Student: How does a small helical protein cover a surface that mixes greasy side chains with charged ones, when burying the first can strand the second away from water? That is the problem at this site on a PilT protein domain protein from the Parcubacteria group.

The target sequence is: MLVVLDTNVVVSAILWKGRLAPLFELLNRRVLTPCFNPETVAELFRVADYPHIFKQSRRMGTDLKSVFARVVEAGIVVEDVKISETVPDDPSDEKFLACAVVARANFIISGDSHLLRLGMFRDIPILSPRMFLAIFKKEI

The starting design, a 73-residue minibinder, is: DEEILEEIIEIIKEAMREAARSLMRALAKVDEGDGDDEELQEELDRALERYLETSALFDRAMDELEEYRRRNQ

Tutor: Every structure and every effect on binding we discuss is computed, and none is measured. The binder starts with two helices against the target. Its Leu23, Met24, Leu27 and Leu48 cover a hydrophobic patch made of the target's Phe107, Met120, Pro125, Leu127, Met131 and Ile135. Binder Tyr51 and Ser55 hydrogen-bond to target Asn106. Salt bridges join binder Arg17 to target Asp123, binder Asp31 to target Arg130, and binder Asp59, Asp63 and Glu66 to target Arg104.

Student: Each candidate mutates the best design so far and is compared with it. What does L23F do in the first helix?

Tutor: Computed binding goes down sharply. Leu23 rests against the target's Phe107, but with phenylalanine there the model cannot place the binder with confidence. A rigid ring may be hard to fit in these particular surroundings, though there are no reliable new contacts to check. We keep the starting design.

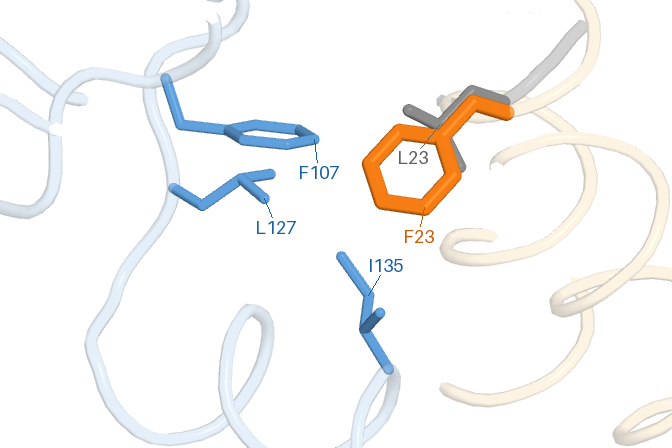
L23F is overlaid on the earlier design's pose, with the old side chain in gray, the new one in orange, and target Phe107, Leu127 and Ile135 in blue. The close-ups each come from a single predicted structure, whose polar contacts are dashed; the description keeps to bonds found in a majority of the models.

Student: What about D63T, in the second helix?

Tutor: It is predicted to be tolerated, with no real change. Asp63 forms a salt bridge with target Arg104, which the neutral threonine only grazes. The binder's Asp59 and Glu66 probably supply enough negative charge there. With nothing gained, Asp63 stays.

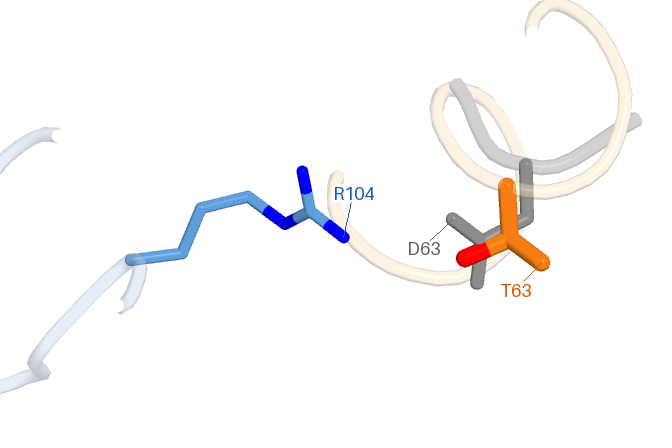
D63T is shown beside target Arg104.

Student: And R17L, in the first helix?

Tutor: That is predicted to impair binding severely. Arg17 lies against target Asp123 and pairs with its charge, while the leucine version has no dependable docking position. A likely reason is that leucine offers the carboxylate neither a positive charge nor a hydrogen bond. The mutation is dropped.

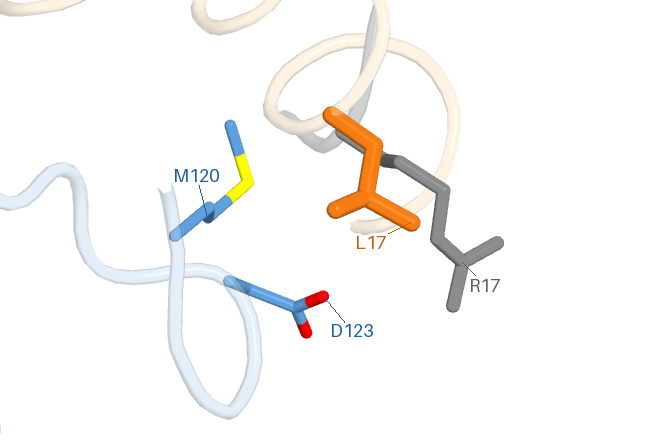
R17L is shown with target Met120 and Asp123.

Student: How does V30E fare, further along that helix?

Tutor: The candidate is much less likely to bind, by the model. Val30 has no consistent contact with the target, yet glutamate leaves the binding arrangement uncertain. Perhaps a charge is costly so near the hydrophobic face, but the contacts do not explain it. Val30 remains.

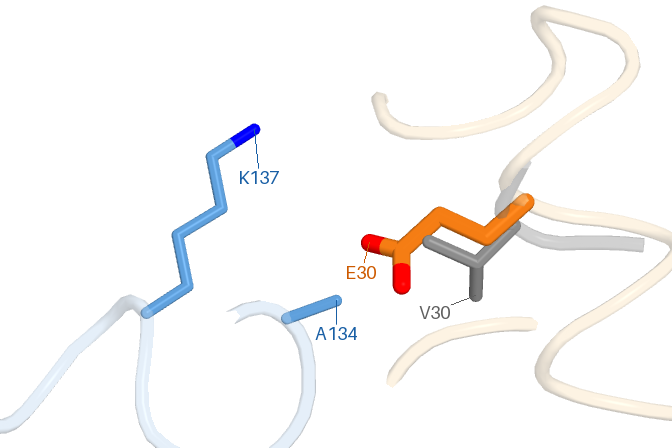
V30E is overlaid on the earlier design's pose, near target Ala134 and Lys137.

Student: Suppose M16H, L23F and M62Y are made together.

Tutor: Computed binding goes up, and this becomes the best design so far. Where Leu23 met target Phe107, Phe23 also reaches Pro125, Leu127 and Ile135. In the second helix, Tyr62 lies against target Arg104, which Met62 only brushed, and aromatic rings are good partners for arginine. His16, like the methionine before it, hardly meets target Asp123.

The interface also shifts. Binder Ala20 now meets Asp123, Leu48 moves from Phe107 to Phe136, Leu27 leaves Leu127, and Asp31 leaves Met131. Since L23F alone is predicted to be damaging, its effect seems to depend on its companions. No single mutation can take the credit, and all three carry forward.

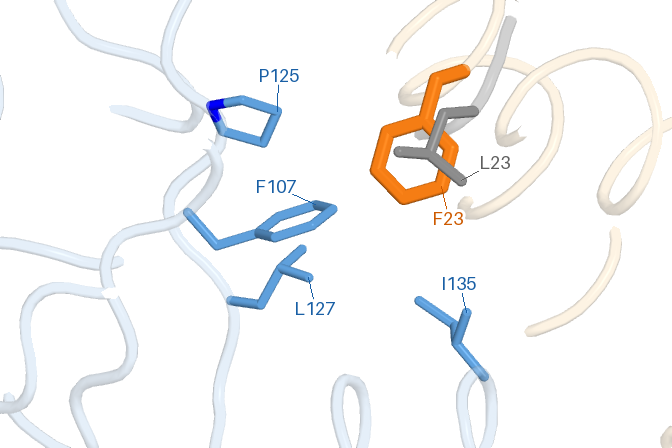
L23F is shown among target Phe107, Pro125, Leu127 and Ile135.

Student: What happens with L48F, in the second helix?

Tutor: It makes a far poorer predicted binder. Leu48 touches target Phe136, whereas the ring sits against Phe107 and Ile135, and binder Leu52 picks up target Met1. Phe23 already uses Phe107 and Ile135, so crowding is possible, although the contacts alone do not account for the drop. Leucine stays.

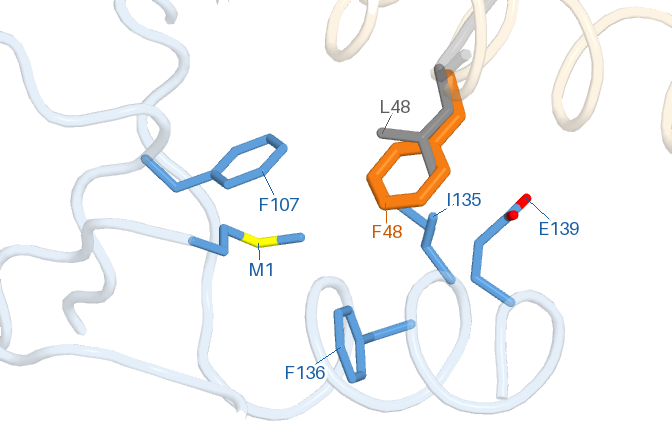
L48F is shown with target Met1, Phe107, Ile135, Phe136 and Glu139.

Student: And D59T?

Tutor: Computed binding hardly moves. Threonine gives up the salt bridge from Asp59 to target Arg104 and makes only glancing contact. Binder Phe23 also loses Leu127, and Asp31 loses its bridge to Arg130. As at position 63, one acid near Arg104 appears dispensable, but there is no gain to keep.

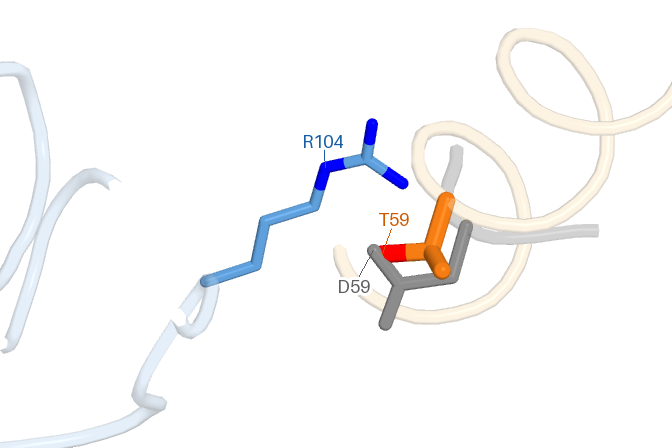
D59T is shown beside target Arg104.

Student: What do R21K, M24A and D63N do as a set?

Tutor: They are predicted to be very damaging. In the first helix, Met24 spreads across the target's Gly119, Met120, Pro125 and Leu127, while alanine scarcely reaches Met120. Lys21 loses the faint contact Arg21 had with Met120, and Asn63 gives up the bridge to Arg104. Binder Tyr51 gains a hydrogen bond to the backbone of Asp123, but the Phe23 contact with Leu127 and the Asp31 bridge to Arg130 disappear.

I suspect the space left by Met24, since losing the charge at 63 is tolerated in D63T, but this candidate cannot isolate it. None of the three is kept.

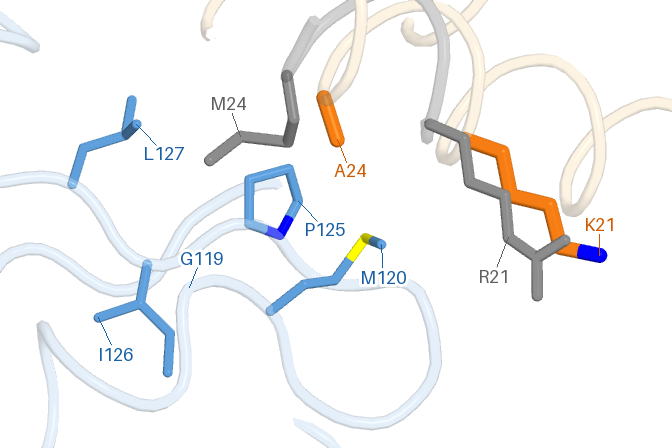
M24A and R21K are shown with target Gly119, Met120, Pro125, Ile126 and Leu127.

Student: How about L27V, in the first helix?

Tutor: It is predicted to improve binding. In the best design so far, Leu27 leans on target Ile135, and the shorter valine meets Met131 instead. Binder Asp31 regains Met131 too, and Leu52 reaches Met1. A compact hydrophobic side chain may let the helix settle better beside the bulky Phe23, one turn away. Val27 carries forward.

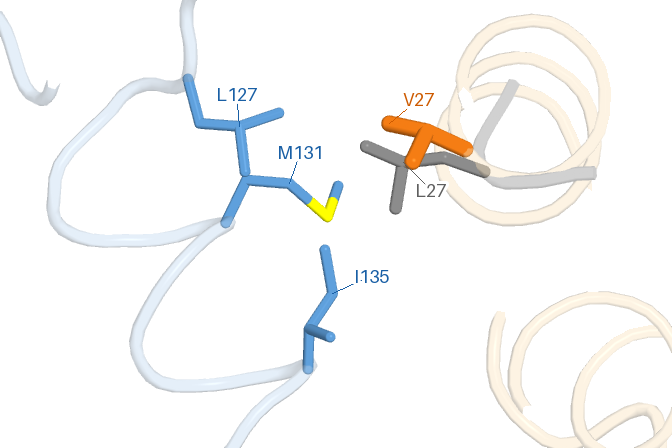
L27V is shown with target Leu127, Met131 and Ile135.

Student: What does the model make of R21F?

Tutor: Computed binding falls steeply. Phenylalanine does press on target Met120, which Arg21 only skims, but binder Tyr51 loses its packing against Asn106 and Leu52 loses Met1. The new contact may come at the expense of how the second helix sits. Arg21 stays.

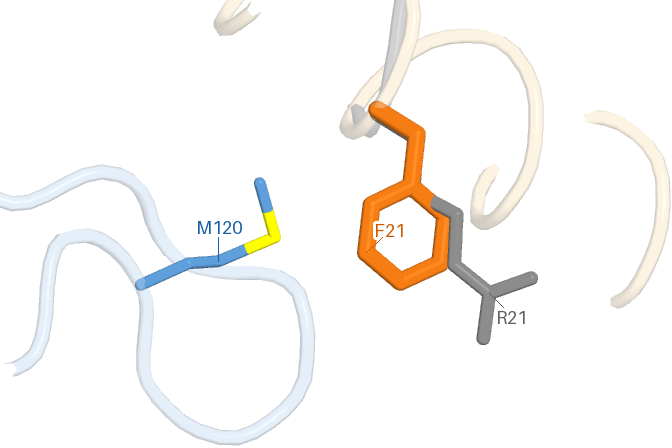
R21F is shown beside target Met120.

Student: And Q41W, in the second helix?

Tutor: That one is predicted to be advantageous. Gln41 has no lasting contact with the target, whereas tryptophan lies on Ala134 and Ile135 of a target helix. Binder Leu44 now meets Ile135 as well, and Leu48 regains Phe107. The broad indole ring probably extends the hydrophobic interface over surface that glutamine leaves unused. This is now the best design so far.

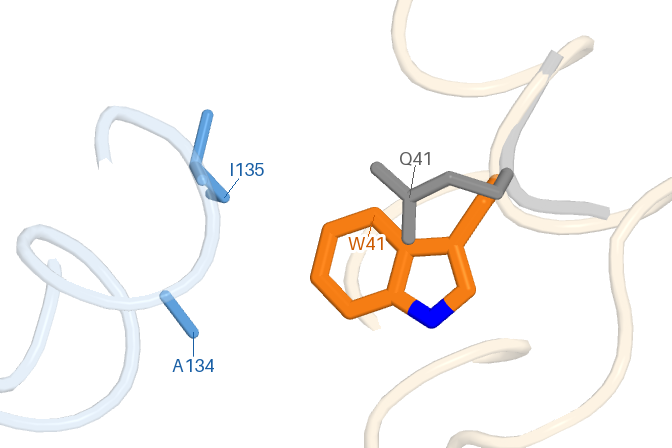
Q41W is shown with target Ala134 and Ile135.

Student: What about I12V, in the first helix?

Tutor: By the model, it is about as likely to bind as before. Neither isoleucine nor valine engages the target here, so trimming one carbon plausibly matters little. We stay with Ile12.

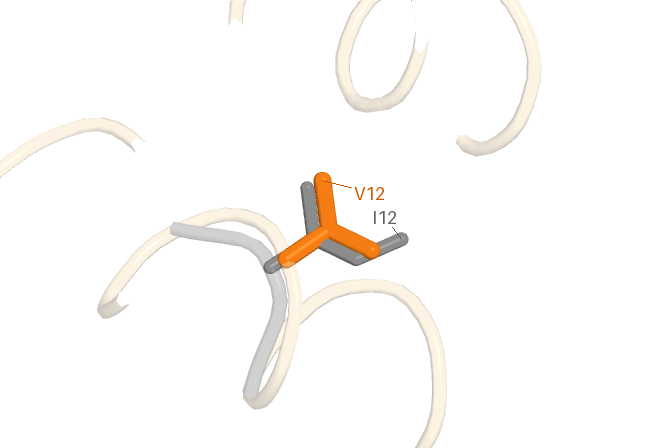
I12V is shown, with no target residue close enough to be drawn.

Student: What follows from V27P?

Tutor: A much poorer predicted binder. Val27 sits against target Leu127 and Met131, and with proline no trustworthy complex emerges. Proline lacks the backbone amide hydrogen that a helix needs, so it probably distorts the stretch carrying Phe23 and Met24. Valine is retained.

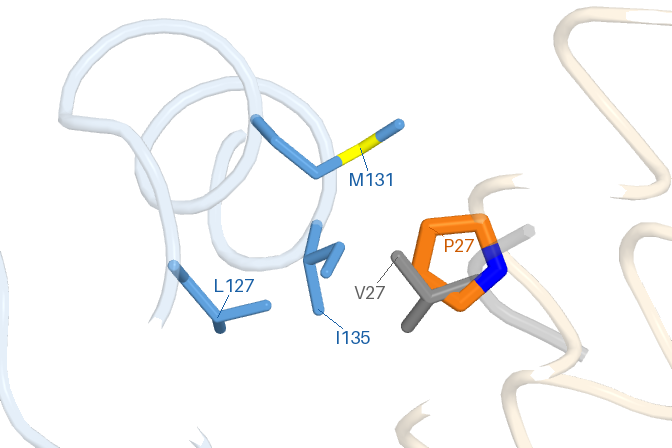
V27P is overlaid on the earlier design's pose, with target Leu127, Met131 and Ile135.

Student: How does R21Q compare?

Tutor: It is predicted to leave binding essentially unchanged. Glutamine skims target Met120 just as arginine does. Taken with R21F, this suggests that the position suits a flexible polar side chain and does not need a charge. The design keeps Arg21.

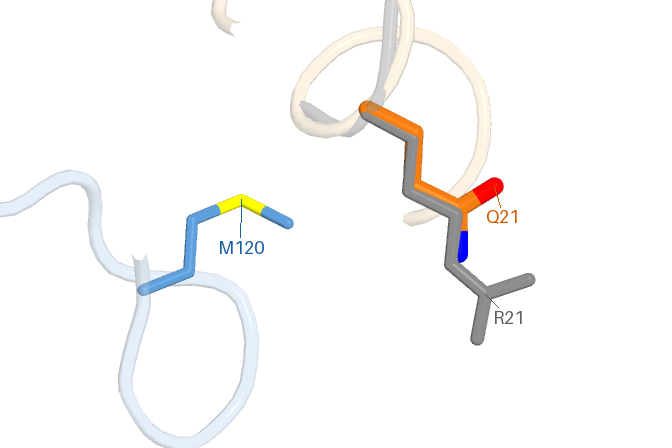
R21Q is shown beside target Met120.

Student: What if D31H, L44F and D59R are combined?

Tutor: Together they are predicted to impair binding badly. His31 still touches target Met131 but lacks the salt bridge Asp31 makes with Arg130. Arg59 hydrogen-bonds to the backbone of target Arg104, replacing a charge pair with like charges side by side. Phe44 touches Ile135 as Leu44 does, but binder Phe23 loses that residue, and Trp41 loses both it and Ala134.

Displaced packing and poorer charge matching could each contribute, and we cannot separate them. The set is discarded.

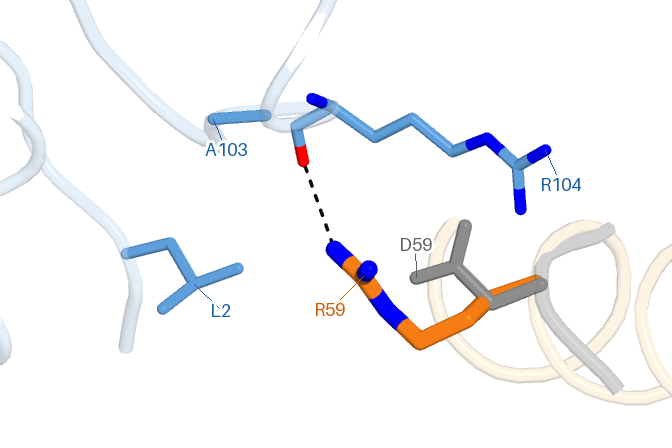
D59R is shown with target Leu2, Ala103 and Arg104.

Student: And I11T, R21Q and R46K together?

Tutor: They are predicted to be tolerated, with no clear gain or loss. Position 11 in the first helix and position 46 in the second make no regular target contact before or after, and Gln21 again only brushes Met120. The interface seems little affected, and none is carried forward.

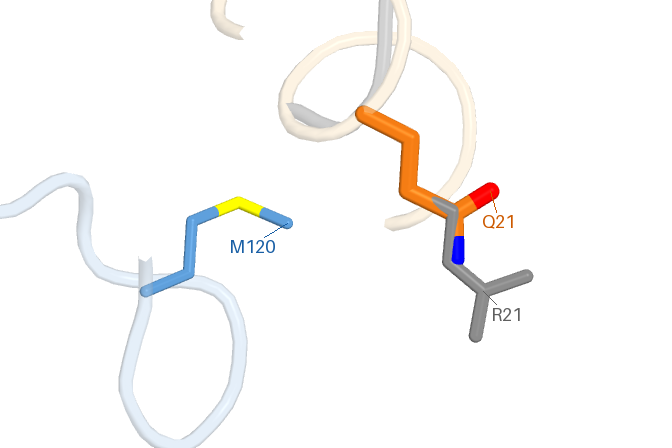
R21Q is shown next to target Met120.

Student: Which design is best overall?

Tutor: The one carrying M16H, L23F, L27V, Q41W and M62Y. It is a far better predicted binder than the start, and its interface is modelled with confidence.

Its sequence is: DEEILEEIIEIIKEAHREAARSFMRAVAKVDEGDGDDEELWEELDRALERYLETSALFDRAYDELEEYRRRNQ

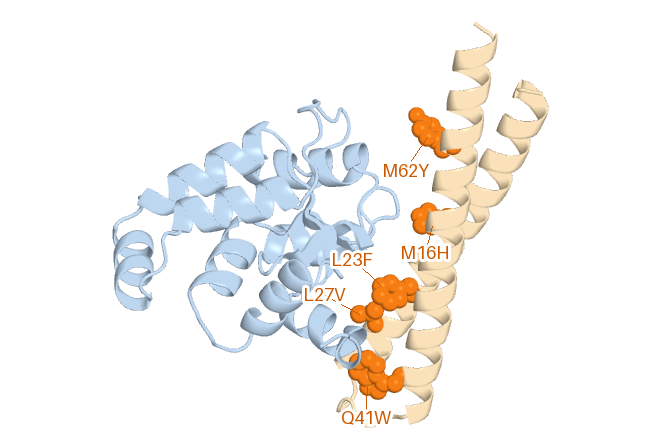
The whole final complex is shown with the target in pale blue, the binder in pale orange, and side chains that differ from the start as orange spheres.

Student: So what does this target want from a binder?

Tutor: The predictions favor a closely fitted hydrophobic face. Binder Phe23, in the company of His16 and Tyr62, and the long Met24 cover the area around target Phe107, Met120, Pro125 and Leu127. Compact Val27 meets Leu127 and Met131, broad Trp41 covers Ala134 and Ile135, and leucines at 44, 48 and 52 fill in along Ile135, Phe136 and Phe107.

Around that face they favor matched polar partners: binder Arg17 by target Asp123, Asp31 by Arg130, and Tyr51 and Ser55 hydrogen-bonding to Asn106. Target Arg104 is met by Tyr62 and acids at 59 and 63, either of which seems individually expendable.

They argue against leucine at 17, glutamate at 30, proline at 27, and phenylalanine at 21 or 48. Shrinking Met24 and putting a positive charge at 59 also look risky, though both appear only alongside other mutations. Extra bulk is favored where it reaches uncovered target surface and leaves the neighboring packing in place.